Biochemist: A phenylalanine juts from a helix at this site, with binder side chains gathered around its ring. It belongs to our target, a putative peptidase from a viral metagenome.

The target sequence is MSLKREEFACKGKDCCGGQVILDSIFFAMLSRARVMADVPFVINSGYRCPKHNFKEGSTSLNHVSGRAADIKAEDNYTRGRILFGLYRTGFTRVGISKEKGFIHCDTMDEMESCWLY

The starting minibinder, 70 residues long, is KKFKFFLKELSDEDFEEAMKEMLEYAKEHGDENGVIIIKQMMETYKEMDDEEKKRFFAPKVLKELYNYLQ

Backbone model:
């Protein structure tokens, strides 16, 4: 229950200077998910301004809309706790990268899915 | 209201028109974040070459933005 909006600031260089655009419903859901999960949520990526998003090679607007986050998940226990918290709070769109050690979640109005990177 | 992102291919003119329509929509509905995002997308698009535009501003991306504003 201690996620802060500034943790979701754009991490790009030479772009928006650390702007934060964060959908309030997404933020509330993720905050509840963190409480349910009972482990720290380290936000590897939250909001991405368009310039940074495209530099990262993304062809989607998930992070640009302020409705997505990539959460650090480098071990089996943490991954399991994060997934539990996300699903219990109503997330239906989750991506898992074992190789890069993160879980992506978003509240985009798109098909429900759990995908592997 | 119709948005040009339903076309298979988008010219610079089609993109700009679609962005202006979406920008007006966001302003009319008080969507301050939407306004910021659309303006930044328009600015970023102007800096791209044709290959980047095709890769990053395919009709799918405009459709995603339209759905975001709803």
């Amino acid at each position: 229950m201690s996620l802060k909006r500034e943790e979701f600031a754009c991490k790009g260089k030479d772009c928006c200077g650390g702007q934060v655009i964060l959908d309030s419903i997404f933020f509330a859901m993720l905050s509840r998910a963190r409480v349910m999960a009972d482990v720290p949520f380290v936000i590897n990526s939250g909001y991405r301004c368009p310039k940074h998003n495209f530099k990262e090679g993304s062809t989607s607007l998930n992070h640009v809309s302020g409705r997505a986050a990539d959460i650090k998940a480098e071990d089996n226990y943490t991954r399991g706790r994060i997934l539990f918290g996300l699903y219990r709070t109503g997330f239906t769109r989750v991506g898992i990268s074992k190789e890069k050690g993160f879980i992506h979640c978003d509240t985009m109005d798109e098909m429900e899915s759990c995908w592997l990177y | 209201k119709k948005f040009k992102f339903f076309l298979k291919e988008l010219s610079d003119e089609d993109f700009e028109e679609a962005m202006k329509e979406m920008l007006e929509y966001a302003k009319e509905h008080g969507d301050e974040n939407g306004v910021i995002i659309i303006k930044q997308m328009m600015e970023t698009y102007k800096e791209m070459d044709d290959e980047e535009k095709k890769r990053f501003f395919a009709p799918k991306v405009l459709k995603e933005l339209y759905n975001y504003l709803q």

How do they fit together?

Structural biologist: All the structures and outcomes here are predictions, with no experiment behind them. That ring is target F54, met by binder T44, M48, F56 and F57. Target L61 lies against binder M41, V61, E64 and L65, and target I21 against binder N33, I36 and I37. Each variant is compared with the parent sequence, meaning the best design so far.

Biochemist: How does K60L with V61I compare with the starting design?

Structural biologist: It probably underperforms. In binder helix 5, K60 only grazes target T59, and leucine there finds no lasting partner. I61 keeps valine's contact with target L61 and adds T59, while binder M41 picks up target F54. That extra packing doesn't explain the decline, and neither replacement is kept.

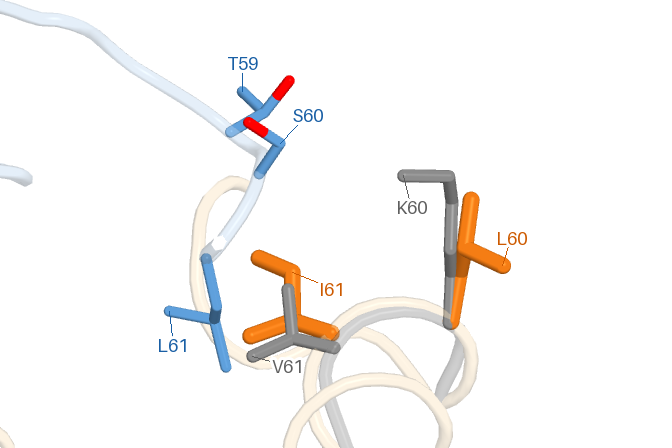
V61I and K60L near target T59, S60 and L61, with old side chains gray, new ones orange and target residues blue. Dashes in these pictures mark polar contacts in a single prediction; only those that persist from model to model count as bonds in the text.

Biochemist: Does the R55K variant bind less well than the parent sequence?

Structural biologist: No, it is predicted to bind about as well. The arginine in binder helix 4 skims target G57 and T59, whereas lysine settles against T59 with the same positive charge. Binder I37 loses target V64, and binder L65 loses target L61. With no net gain, arginine stays.

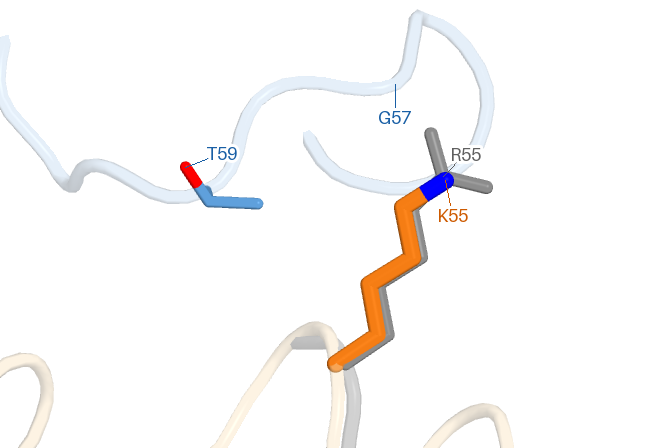
R55K beside target G57 and T59.

Biochemist: Would N33I with M41I help or hurt the interaction?

Structural biologist: Hurt badly, by prediction. In binder helix 3, N33 rests on target I21, and M41 spans target P50 and L61. The variant can't be placed reliably, so there are no new contacts to read. Isoleucine branches close to the backbone and may lack methionine's flexible reach, but either replacement could be responsible.

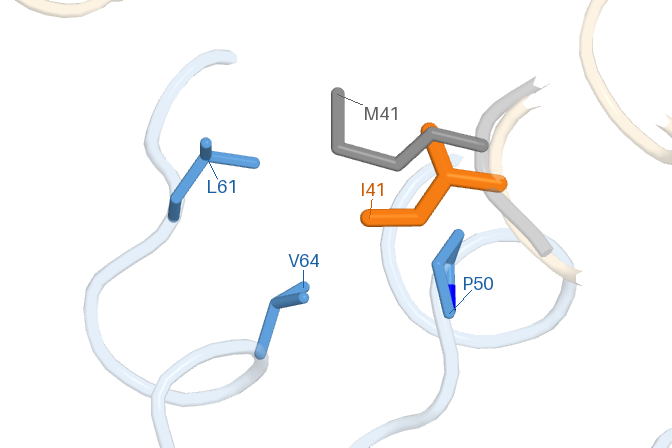
M41I near target P50, L61 and V64, with the variant laid onto the earlier design's pose.

Biochemist: S11N with E64Q: keep or toss?

Structural biologist: Keep; predicted binding improves greatly, and this becomes the parent sequence. Binder position 11, in a loop, makes no stable target contact either way. In helix 5, E64 lies against target S60 and L61 and hydrogen-bonds to the L61 backbone, but its negative charge is close to target E110. Glutamine preserves those contacts, adds packing against target M108 and E110, and hydrogen-bonds to N62 and E110. Meanwhile, binder L65 lets go of target L61, and binder Y68 of target R67.

Trading a repelled carboxylate for a neutral amide that can donate hydrogen bonds is the likely explanation, though the pairing leaves a contribution from S11N open.

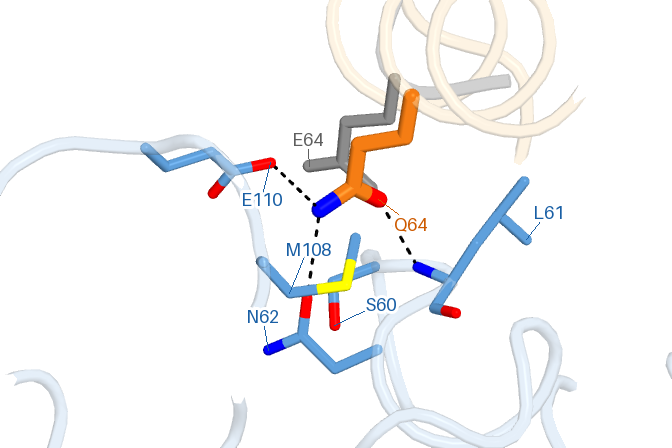
E64Q among target S60, L61, N62, M108 and E110.

Biochemist: Where does M41F with F56Y land relative to the new parent sequence?

Structural biologist: Far below it in predicted binding. F41 retains target P50 and L61 and adds V64. In binder helix 4, F56 covers target F54, G57, S58 and T59, but Y56 keeps only F54 and G57. Binder T44 gains target P50 and K51, and binder E47 forms a salt bridge with K51. Added bulk may tip the binder toward that target helix and away from the loop, so new contacts need not mean a better fit.

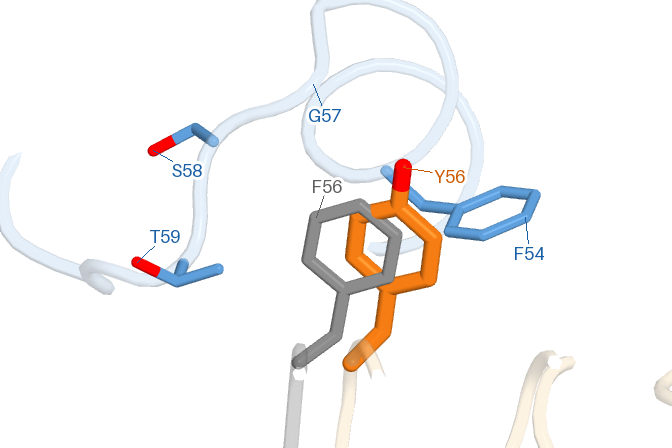
F56Y against target F54, G57, S58 and T59.

Biochemist: If F57M and Q64L were made, would binding suffer?

Structural biologist: Yes, it is expected to suffer severely. In the parent sequence, loop residue F57 touches target F54, and Q64 hydrogen-bonds to target L61, N62 and E110. No dependable arrangement emerges for the variant. Leucine's side chain can't make those bonds and methionine has no aromatic ring, so both losses may matter.

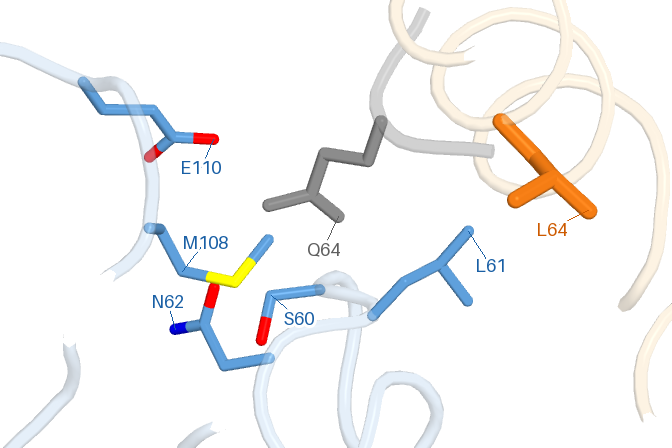
Q64L near target L61, N62 and E110.

Biochemist: How does F56Y alone compare with the parent sequence?

Structural biologist: It probably matches it, and F56 stays. Tyrosine covers the same stretch, target F54 and G57 through T59, so there seems to be room for its hydroxyl. That points to M41F, alone or in combination, as the trouble in the earlier pair.

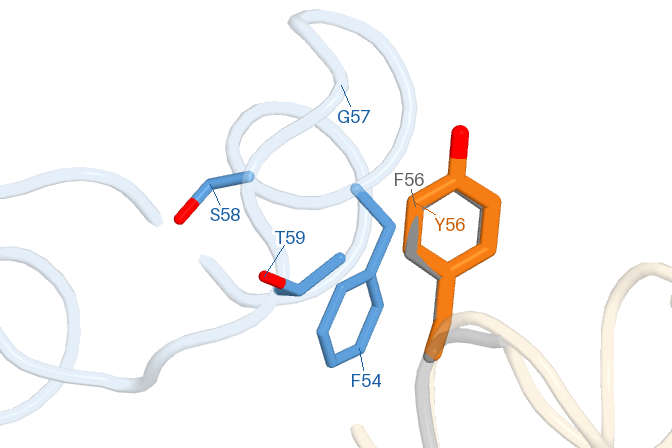
F56Y beside target F54 and the loop from G57 to T59.

Biochemist: Does the F56Q variant bind less well?

Structural biologist: Yes, far less well in the prediction. The ring lying across target F54 and the adjoining loop is gone, and the binder's placement becomes uncertain. Since tyrosine is tolerated, I infer that this surface needs a broad, flat face, which a flexible polar amide can't supply.

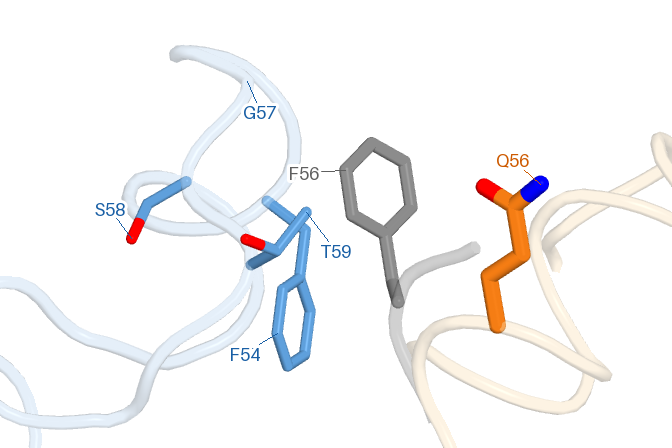
F56Q near target F54, G57, S58 and T59, with the variant superimposed on the earlier design's pose.

Biochemist: Would Q40Y with Q64V help or hurt?

Structural biologist: Hurt, with a large computed drop. Q40, in binder helix 3, hydrogen-bonds to target Q19 and leans on P50, while Q64 bonds to target L61, N62 and E110. The variant has no trustworthy docking. Tyrosine may be too bulky, and valine is short and nonpolar, but their effects can't be separated.

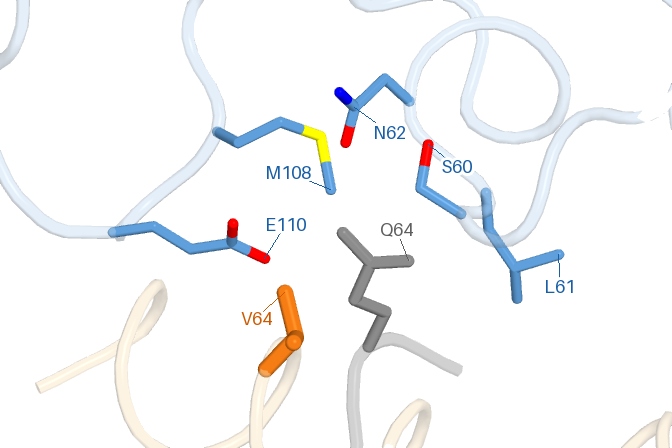
Q64V near target L61, N62 and E110, with the variant overlaid on the earlier design's pose.

Biochemist: Keep or toss M41K with K60D?

Structural biologist: Toss; modelled binding worsens sharply. M41 normally sits against the nonpolar target P50 and L61, and K60 brushes target T59, S60 and E110. The new contacts are unclear because the complex is poorly defined. Lysine might bury a charge in a greasy patch, and aspartate might repel target E110.

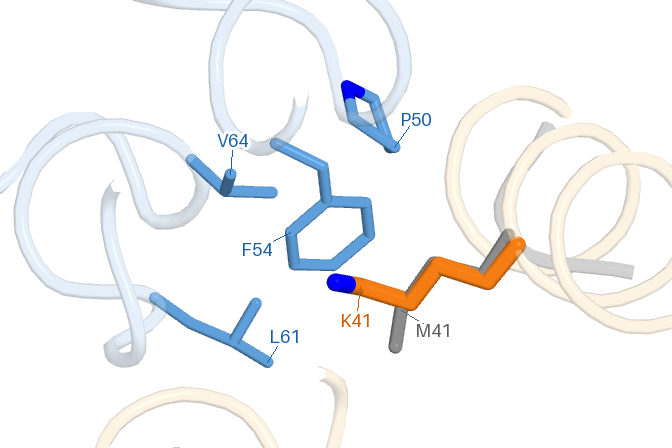
M41K among target P50, F54, L61 and V64, with the variant laid onto the earlier design's pose.

Biochemist: Where does Q64S land relative to the parent sequence?

Structural biologist: Far below it, as predicted binding goes. Serine makes only glancing contact with target L61 and E110, losing glutamine's packing and its hydrogen bonds to the L61 backbone, N62 and E110. This variant isolates binder position 64, and it suggests that polarity is not enough without the length to reach those partners.

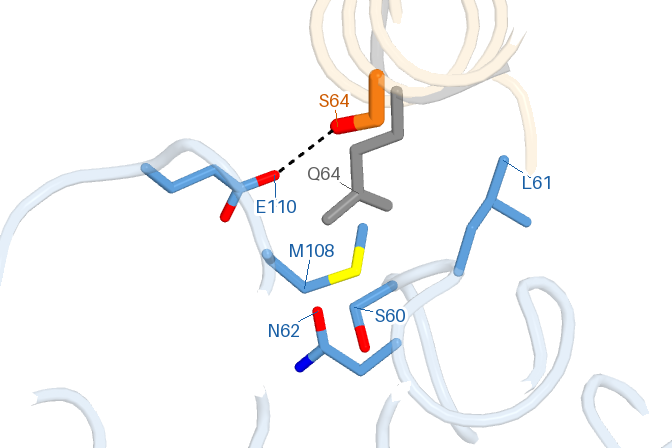
Q64S with target S60, L61, N62, M108 and E110.

Biochemist: If N33D were made, would binding suffer?

Structural biologist: No, predicted binding actually improves, so D33 joins N11 and Q64 in the parent sequence. Aspartate rests on target I21 from binder helix 3, just as asparagine does. The replacement adds a negative charge with little change in shape, and the contacts don't reveal why that helps.

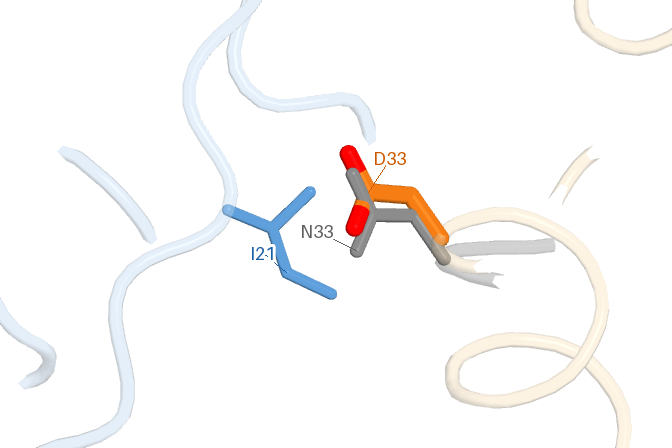
N33D next to target I21.

Biochemist: How does F56Y fare with D33 in place?

Structural biologist: It probably matches the updated parent sequence. Either ring lies along target F54, G57, S58 and T59. The hydroxyl again brings no evident benefit, so phenylalanine is carried forward.

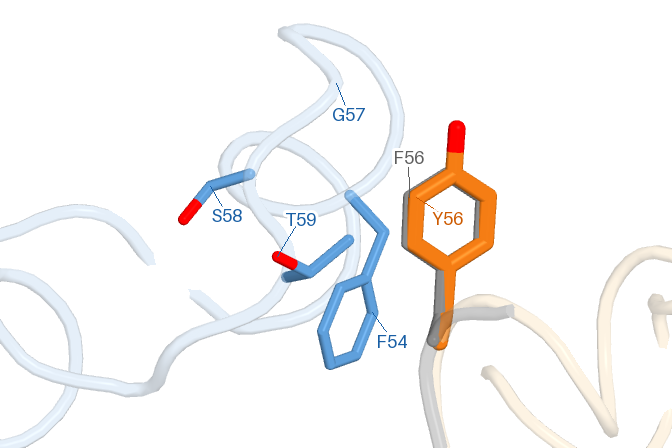
F56Y alongside target F54, G57, S58 and T59.

Biochemist: Does the variant with F6L and R55K bind less well?

Structural biologist: No, it is expected to do about as well. Binder position 6, in helix 1, has no persistent target contact with either side chain. K55 again turns arginine's light touch on target G57 and T59 into packing against T59. Neither replacement is adopted.

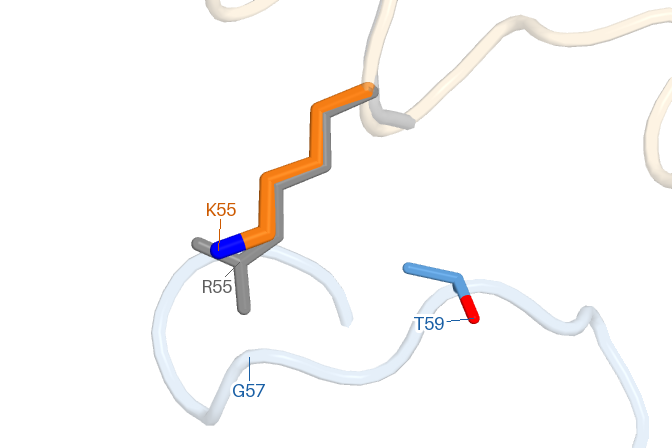
R55K near target G57 and T59.

Biochemist: Would L7K help or hurt?

Structural biologist: Neither, really, in the prediction. Both leucine and lysine at this helix 1 position lack a regular partner on the target, which may be why so large a chemical change registers so little. The binder keeps L7.

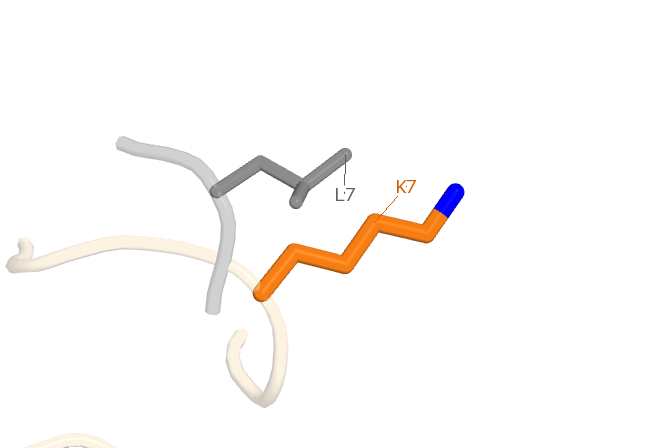
L7K, with no target residue close enough to be drawn.

Biochemist: R55K by itself on this parent sequence: keep or toss?

Structural biologist: Either; computed binding is essentially unaffected. Lysine lies against target T59, where arginine only skirts G57 and T59. Both long, positive side chains apparently suit this edge of the interface, and the parent sequence retains R55.

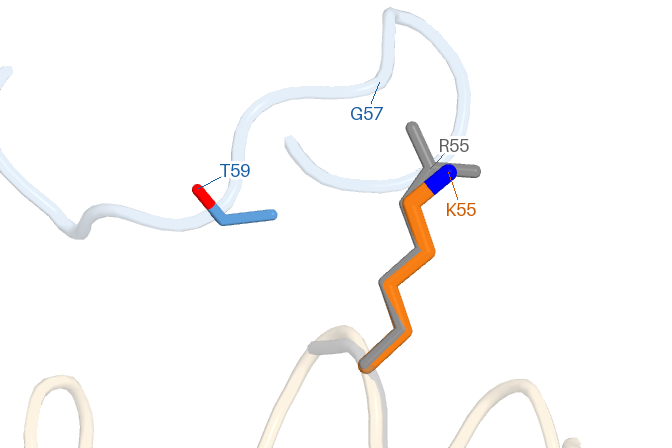
R55K by target loop residues G57 and T59.

Biochemist: Where does M48P with R55Y land?

Structural biologist: The prediction puts it far below the parent sequence. M48 reaches from a binder loop to target F54, and R55 grazes target G57 and T59, but the variant finds no convincing position. Proline could distort the loop and remove that packing, while tyrosine could crowd the target loop. The pair doesn't tell us which matters more.

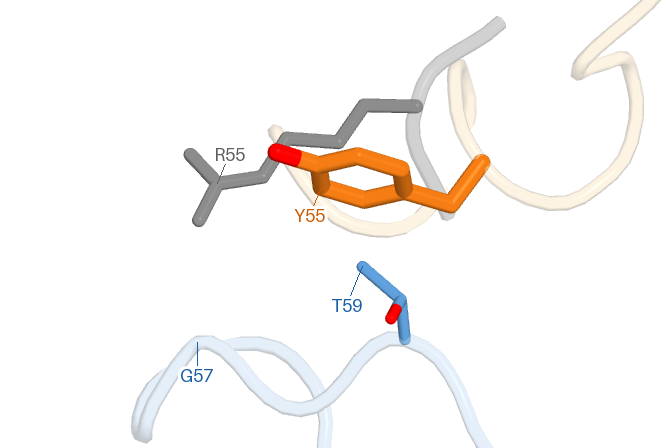
R55Y near target G57 and T59, with the variant superimposed on the earlier design's pose.

Biochemist: Would binding suffer with M48I?

Structural biologist: Yes, modelled binding suffers greatly. With methionine, the binder loop meets target F54; with isoleucine, the binder can't be located with any assurance. Being hydrophobic is apparently not sufficient here. A long, unbranched side chain may be needed to fit against the ring or to preserve the loop's shape.

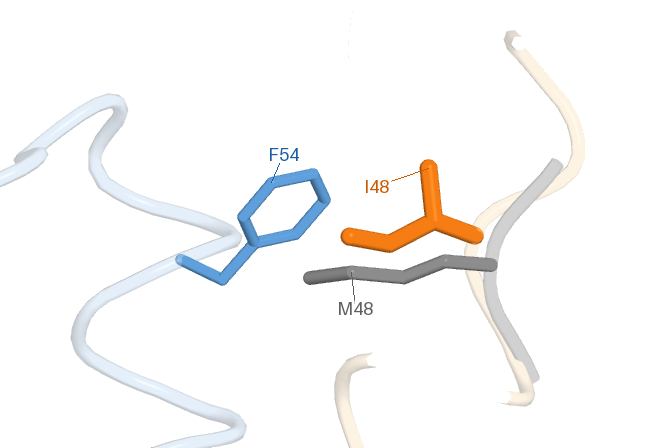
M48I beside target F54.

Biochemist: How does K2I compare with the parent sequence?

Structural biologist: It probably performs about the same. This loop position near the binder's amino terminus has no sustained target contact as lysine or isoleucine, so the interface presumably doesn't depend on its charge. K2 stays.

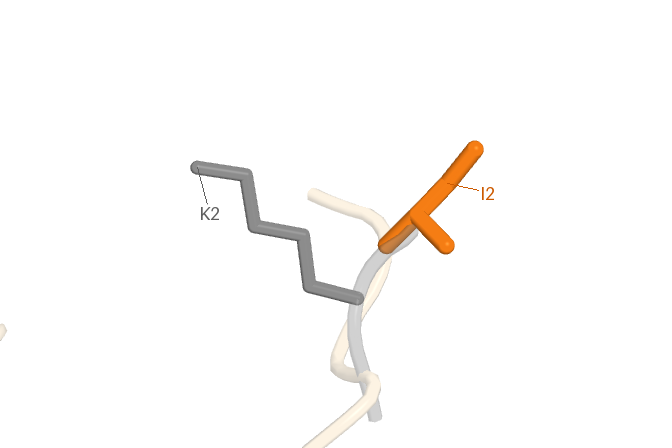
K2I, with the old binder laid onto the new pose and no target residue near enough to be drawn.

Biochemist: Which design comes out best overall?

Structural biologist: The one carrying S11N, N33D and E64Q. Its interface is confidently modelled, and it is predicted to bind far better than the starting design.

Its sequence is KKFKFFLKELNDEDFEEAMKEMLEYAKEHGDEDGVIIIKQMMETYKEMDDEEKKRFFAPKVLKQLYNYLQ

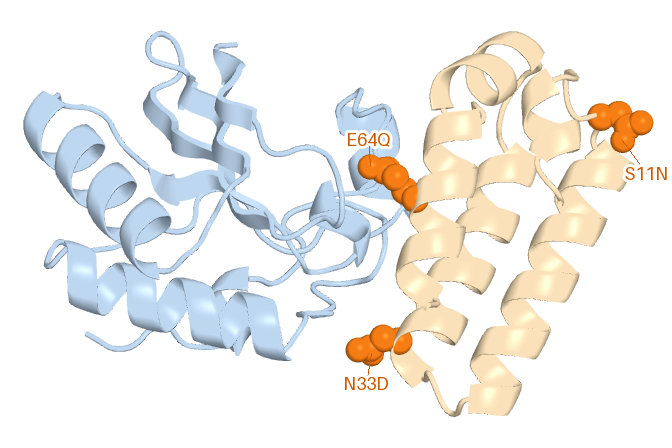
The whole final complex, with the target pale blue, the binder pale orange and the side chains from S11N, N33D and E64Q as orange spheres.

Biochemist: So what does this target want from a binder?

Structural biologist: The predictions favor a closely fitted hydrophobic center with well-placed polar groups beside it. Binder T44, M48, F56 and F57 surround target F54, while binder M41 and V61 meet target L61. Position 56 appears to need an aromatic ring, either phenylalanine or tyrosine. Methionine is favored at 48 and probably at 41, although every replacement at 41 comes paired with another.

At binder position 64, the predictions favor glutamine, which is uncharged and long enough to hydrogen-bond to target N62, E110 and the L61 backbone. Binder Q40 bonds to target Q19 and Y47, and aspartate is preferred over asparagine at 33, where it joins binder I36 and I37 on target I21.

They argue against short or nonpolar side chains at binder position 64, losing the ring at 56 and isoleucine at 48. More tentatively, they discourage a negative charge beside target E110, and bulk, branching or charge at binder position 41. The replacements at binder positions 2, 6 and 7, like lysine for arginine at 55, offer no predicted gain.